Engineer: The target is a bacterial RNA-binding protein, or possibly one domain of it, and the binder is a nanobody.

The target sequence: MSTTTRNVTLSKQPVELYKILKFEGLCSSGGAAKAAVDGGLVKVNGVVETQKRKQINAGDTVTFANETLLLKLLE

The starting nanobody: QVQLQESGGGLVQAGGSLRLSCAASGRTVSKFLIGWFRQAPGKEREFVAAIFLPVGVTYDADSVKGRFAISRDNAKNTVYLQMNSLKPEDTAVYYCAAVRRPGGDFISENFDYWGQGTQVTVSS

Predicted complex (target, then binder):
Amino acid sequence: MSTTTRNVTLSKQPVELYKILKFEGLCSSGGAAKAAVDGGLVKVNGVVETQKRKQINAGDTVTFANETLLLKLLE
Amino acid sequence: QVQLQESGGGLVQAGGSLRLSCAASGRTVSKFLIGWFRQAPGKEREFVAAIFLPVGVTYDADSVKGRFAISRDNAKNTVYLQMNSLKPEDTAVYYCAAVRRPGGDFISENFDYWGQGTQVTVSS
Repeated sequence: MSTTTRNVTLSKQPVELYKILKFEGLCSSGGAAKAAVDGGLVKVNGVVETQKRKQINAGDTVTFANETLLLKLLE
Repeated sequence: QVQLQESGGGLVQAGGSLRLSCAASGRTVSKFLIGWFRQAPGKEREFVAAIFLPVGVTYDADSVKGRFAISRDNAKNTVYLQMNSLKPEDTAVYYCAAVRRPGGDFISENFDYWGQGTQVTVSS
């Protein structure tokens, strides 16, 4: 399975993992985002993450479906 | 309890198409990962494709990428595998499988519910 990579700028950090999936349009609702994380389908820094509210910071990567997000801090 | 019933298998010439269906019943599977495995004689079951129903995201094995497409009905009770450009190597028994918490690896050991299988035979 192939993935595409894009940059995501955080206005502040940390941000909860499931919110990133929703805000970036990978999931249409918070419930769908939580289900994806709970189901083991989301990776943080290349490792499966099941904590829906895992704190994510600039420098982290989040992978779900065919996308990898590189998190960056605006300031 | 989840029951899975496959249909749509059969004999087809190379280059042809088939559409497999997997009907789920017994309890709602709306939060499940549902997909397809296949097993050729003398080989282990191998992952083919899956769809994560809460989001609609799909996954497919490299061997079928671009040729097979997985989809679902609106009620999320039936999953389809559209198989195009079929090759003799695709000949196998195709199994529908489902799991609530797949854990990241799409291997047969991580799926909890299985159908009885449907034969697909691709002649040259």

Where is the site?

Analyst: It spans a helical stretch including the target's A32, A35, D38 and G39, the loop residues G40 and L41, and nearby M1, F64 and A65. The nanobody, numbered sequentially, meets it mainly with CDR2 and CDR3. All structures and binding effects here are computed, not measured. Each step edits the template, meaning the best design so far.

Engineer: We begin in CDR2 with F to Y at position 52 and Y to K at position 59. F52 packs against the target's A35, A36 and L41, and Y59 against its M1. Does the pair improve recognition?

Analyst: No, predicted recognition worsens greatly, and no reliable pose emerges. Both edits bring polar groups to nonpolar contacts, which may be costly, but their effects can't be separated.

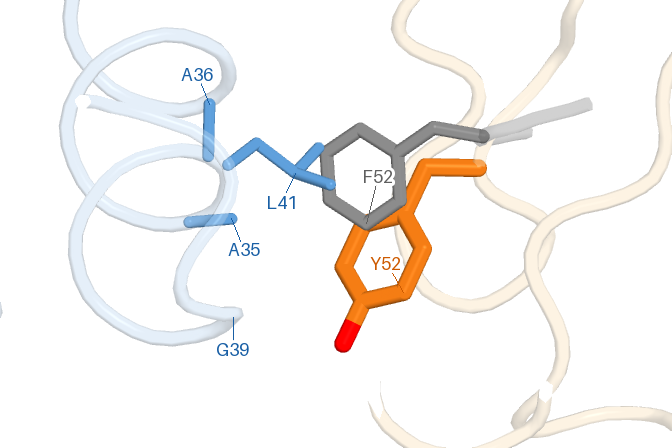
F to Y at binder position 52 near the target's A35, A36 and L41, with the old side chain gray, the new one orange and target residues blue. Throughout, dashed lines are the polar contacts of just the one model drawn; some don't hold up in repeat predictions, and the text doesn't count them.

Engineer: What's the likely effect of G to T at position 103, in CDR3? The glycine only grazes the target's G39, G40 and V48.

Analyst: Likely a large loss in binding, with no dependable placement on the target. Threonine branches close to the backbone and may restrict the shape this loop needs.

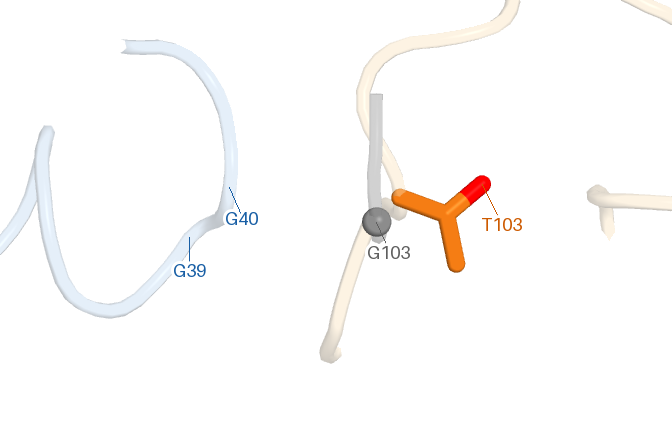
G to T at binder position 103, beside the target's G39 and G40.

Engineer: Does G to N at position 103, replacing that same lightly touching glycine, make the association less stable?

Analyst: Yes, it is predicted to become less stable. N103 brushes only the target's V48, and the binder's V55 loses contact with the target's C27. The amide seems to gain nothing that offsets this small shift.

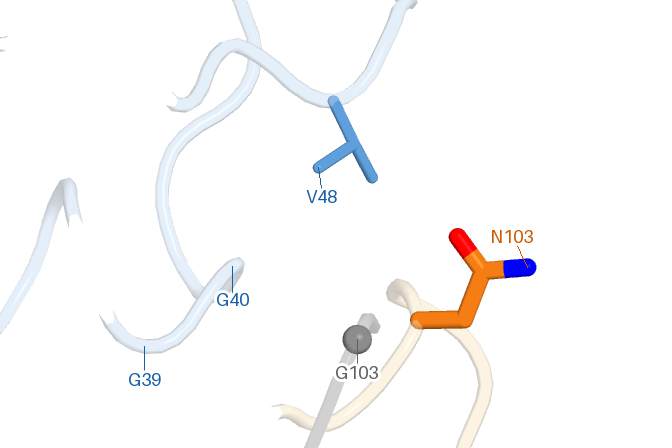
G to N at binder position 103, with the target's G39, G40 and V48.

Engineer: V57 in CDR2 rests against the target's F64 and A65. Which way does affinity move with V to H at position 57?

Analyst: Steeply downward in the prediction, which leaves the pose uncertain. A larger, polar ring probably suits that hydrophobic patch less well than compact valine.

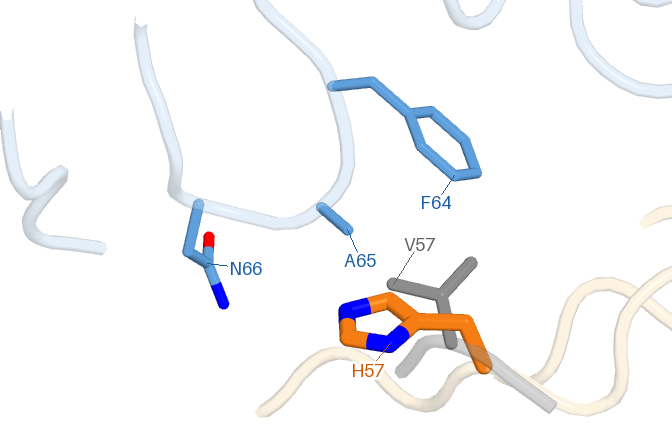
V to H at binder position 57, near the target's F64, A65 and N66.

Engineer: Next come F to W at position 52 and R to K at position 101. F52 lies on the target's A35, A36 and L41. R101, in CDR3, makes a salt bridge with the target's D38 and hydrogen-bonds to its backbone. Is this a weaker binder?

Analyst: Yes, it is predicted to be far weaker, with no convincing pose. Tryptophan may be too bulky, and lysine keeps the charge but lacks arginine's spread of hydrogen-bond donors. Either could be responsible.

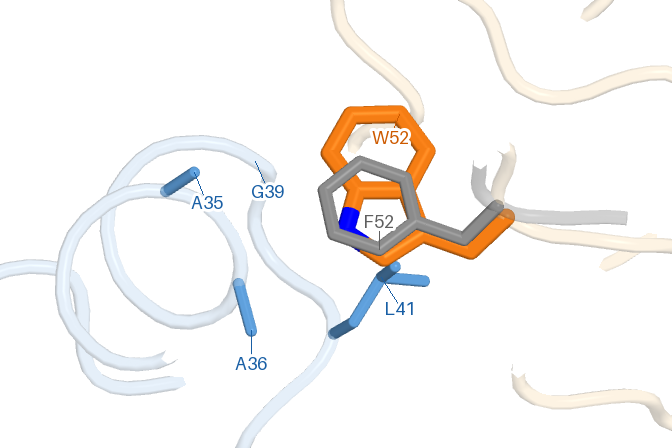
F to W at binder position 52, with the target's A35, A36, G39 and L41.

Engineer: Take Y to L at position 59 with R to N at position 101. Y59 touches the target's M1, and R101 pairs with its D38. Does recognition improve?

Analyst: No, modelled recognition falls sharply, and the binder finds no clear placement. Asparagine can't form a salt bridge and leucine offers less surface than tyrosine, though neither edit is isolated.

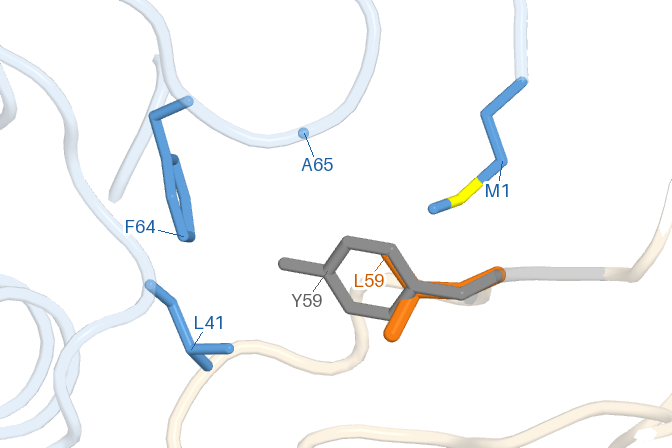
Y to L at binder position 59, overlaid on the template's pose near the target's M1, L41, F64 and A65.

Engineer: V55 in CDR2 nestles against the target's C27, A32 and F64. What's the likely effect of V to M at position 55?

Analyst: Likely a large loss in binding, without a trustworthy pose. Methionine is also hydrophobic, so its length and flexibility may be the trouble.

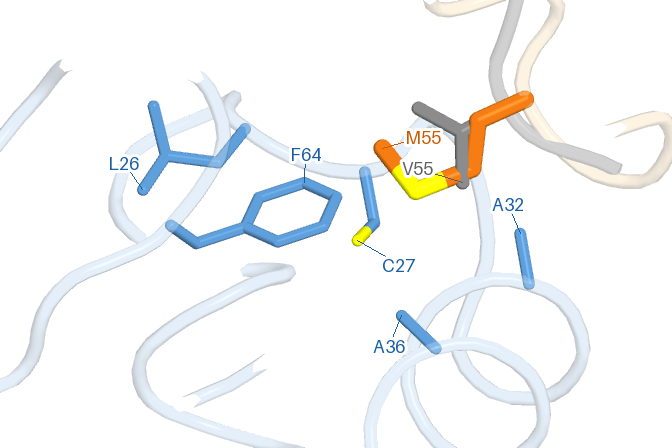
V to M at binder position 55, among the target's C27, A32, A36 and F64.

Engineer: Its neighbour G56 has no consistent contact with the target. Does G to D at position 56 destabilize the association?

Analyst: Yes, computed stability drops, and the pose becomes doubtful. Contacts don't explain this; glycine may allow a turn in CDR2 that aspartate disfavors.

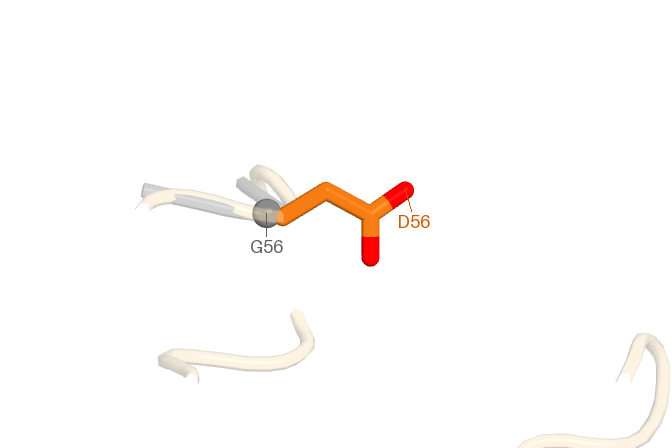
G to D at binder position 56, with no target residue close enough to draw.

Engineer: In CDR3, P102 sits against the target's G39 and L41. Where does affinity go with P to T at position 102?

Analyst: Upward, by the prediction, so this becomes the template. T102 makes a backbone-to-backbone hydrogen bond with the target's G39 and packs on G40 and L41. Proline has no backbone NH to donate, so freeing that group plausibly explains the gain. Meanwhile the binder's R101 trades its hydrogen bond to D38's backbone for packing on that residue, and V55 leaves the target's C27.

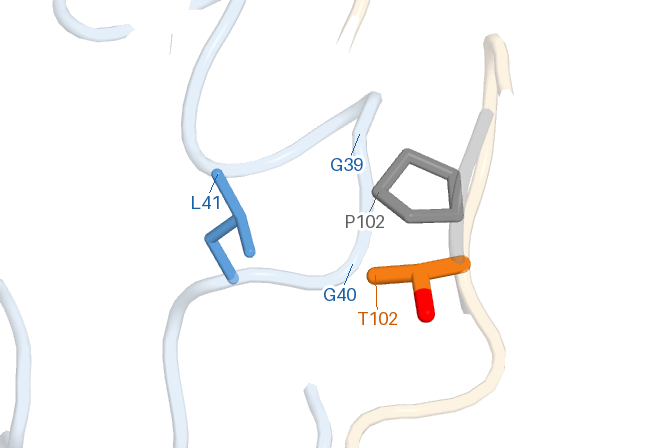
P to T at binder position 102, beside the target's G39, G40 and L41.

Engineer: In this template, the binder's G104 just skims the target's G40 and V48. Does G to K at position 104 weaken binding?

Analyst: Yes, it is expected to be much weaker. K104 finds no lasting contact, and T102 comes off the target's G40, although R101 regains its hydrogen bond to D38's backbone. The loop may need glycine's flexibility here.

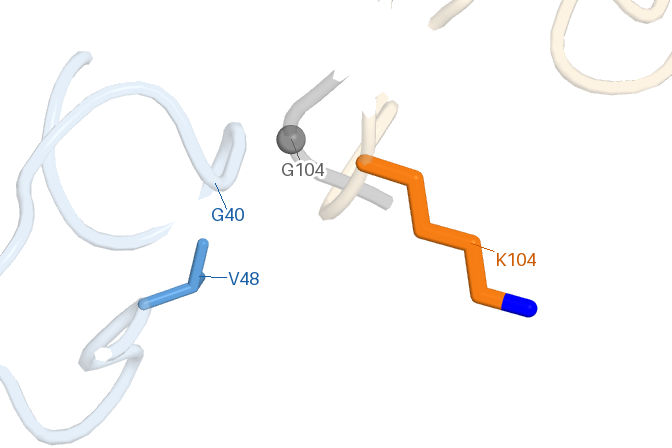
G to K at binder position 104, near the target's G40 and V48.

Engineer: T102 bonds to the backbone of the target's G39 and touches G40 and L41. Does T to R at position 102 improve recognition?

Analyst: No, predicted recognition is far worse, and no pose is credible. Arginine has a backbone NH too, so the problem is probably its long, charged side chain beside hydrophobic L41.

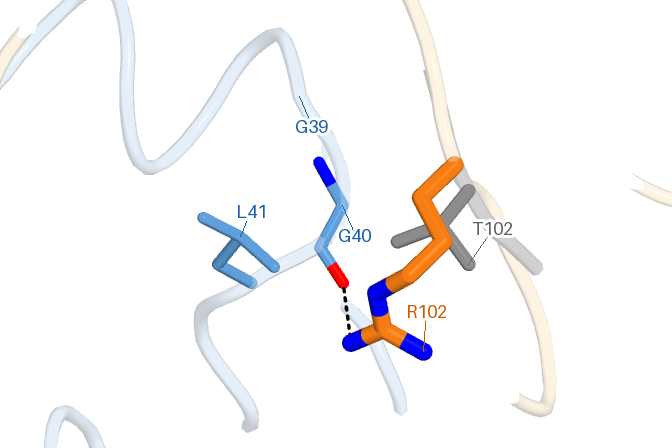
T to R at binder position 102, with the target's G39, G40 and L41.

Engineer: The binder's V55 now leans on the target's F64. What should we expect from V to N at position 55?

Analyst: Likely a heavy loss in binding, with the placement unresolved. Asparagine is close to valine in size, which suggests this spot needs nonpolar character as well as fit.

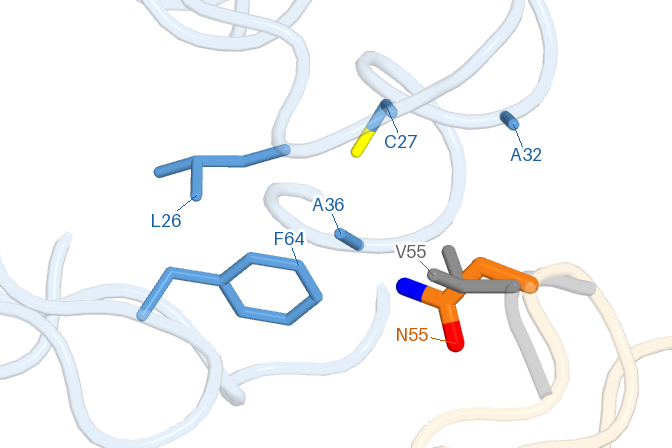
V to N at binder position 55, overlaid on the template's pose near the target's C27, A32 and F64.

Engineer: Now L to H at position 33, in CDR1, and P to S at position 54, in CDR2. L33 lightly touches the target's L41, and P54 packs against its A35. Is the association less stable?

Analyst: Yes, far less stable as modelled, with no settled pose. Both edits make nonpolar contacts polar, and serine may loosen CDR2. I can't say which matters more.

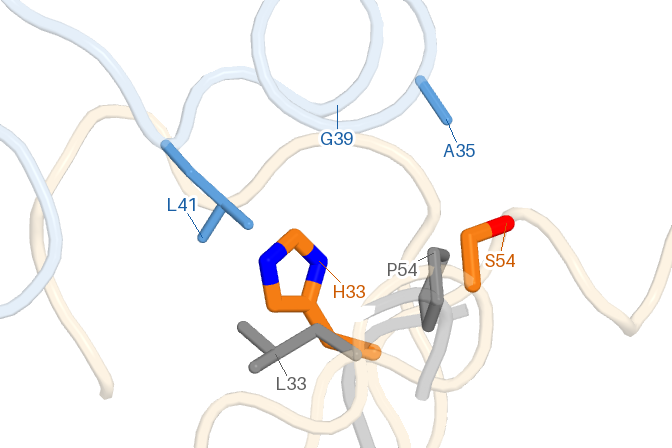
L to H at binder position 33 and P to S at position 54, with the target's A35, G39 and L41.

Engineer: Consider V to I at position 55 with G to R at position 103. V55 contacts the target's F64, while G103 barely reaches its V48. Which direction does affinity move?

Analyst: Predicted affinity moves upward, and both edits enter the template. I55 packs on the target's A32 in place of F64, while R103 still only grazes V48. The binder's L33, F52 and Y59 gain packing on L41, G39 and A65 respectively, while P54 loses A35 and V57 loses A65. Isoleucine keeps valine's branching and may reseat CDR2, but neither edit can take sole credit. The contacts don't show why arginine is accommodated at 103 when threonine and asparagine fare poorly.

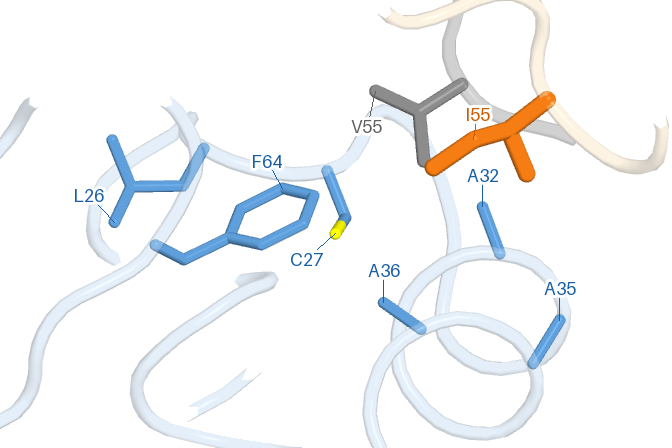
V to I at binder position 55, among the target's A32, A35, A36 and F64.

Engineer: T102 still bonds to the target's G39 and lies against G40 and L41. Does T to L at position 102 make a weaker binder?

Analyst: No, a stronger one in the prediction, and it becomes the template. L102 keeps the backbone bond to G39 and the packing on L41, though not on G40. The binder's F106 gives up its own L41 contact. Leucine probably covers that hydrophobic side chain better than threonine does.

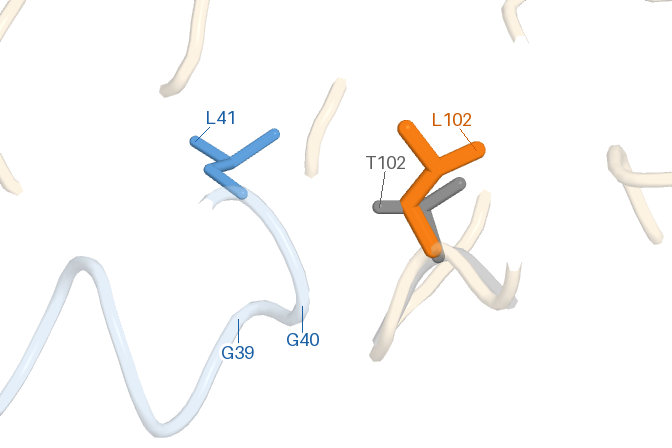
T to L at binder position 102, beside the target's G39, G40 and L41.

Engineer: Then I to Y at position 55 and R to H at position 101. I55 touches the target's A32. R101 packs on its D38 and G39, holding D38 by a salt bridge and a hydrogen bond to the backbone. Does recognition improve?

Analyst: No, computed recognition worsens greatly, with no reliable pose. Tyrosine may crowd the helix, and histidine is shorter than arginine and mostly uncharged. Either or both could be to blame.

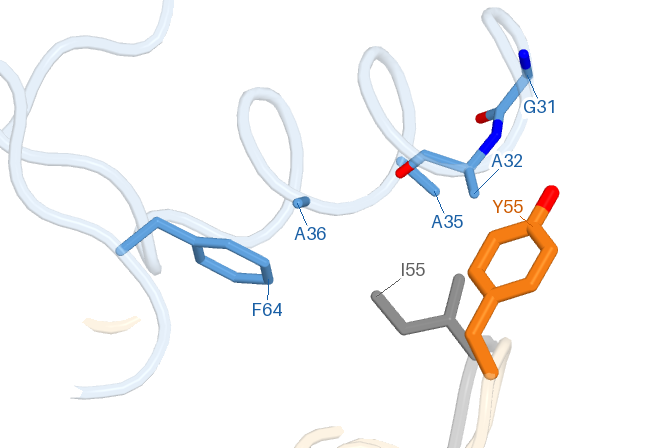
I to Y at binder position 55, overlaid on the template's pose near the target's A32, A35, A36 and F64.

Engineer: Which design is best overall?

Analyst: The template carrying I55, L102 and R103. It is predicted to bind far better than the start, with a confidently modelled interface.

Its sequence: QVQLQESGGGLVQAGGSLRLSCAASGRTVSKFLIGWFRQAPGKEREFVAAIFLPIGVTYDADSVKGRFAISRDNAKNTVYLQMNSLKPEDTAVYYCAAVRRLRGDFISENFDYWGQGTQVTVSS

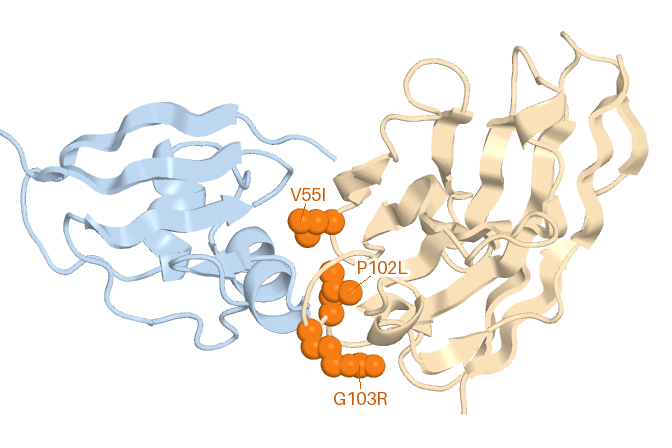
The final complex, with the target pale blue, the binder pale orange and side chains that differ from the start as orange spheres.

Engineer: So what does this target want from a binder?

Analyst: The predictions favor a close-fitting hydrophobic face. The binder's F52 covers the target's A35, A36, G39 and L41, with L33 also on L41. Compact, branched side chains suit positions 55 and 57, against A32 and F64, while aromatic F47, Y59 and F106 gather around the target's M1. Position 102 does best with a free backbone NH for G39 and a nonpolar side chain for L41.

Charges complete the interface: the binder's R100 and R101 pair with the target's D38, and D105 with its K43. Every replacement of F52, Y59 or R101 fares badly, though always alongside another edit.

The predictions argue against long or polar side chains at 55, histidine at 57, arginine at 102, and threonine or asparagine at 103. They also favor keeping glycine at 56 and 104, where loop shape may matter more than contact.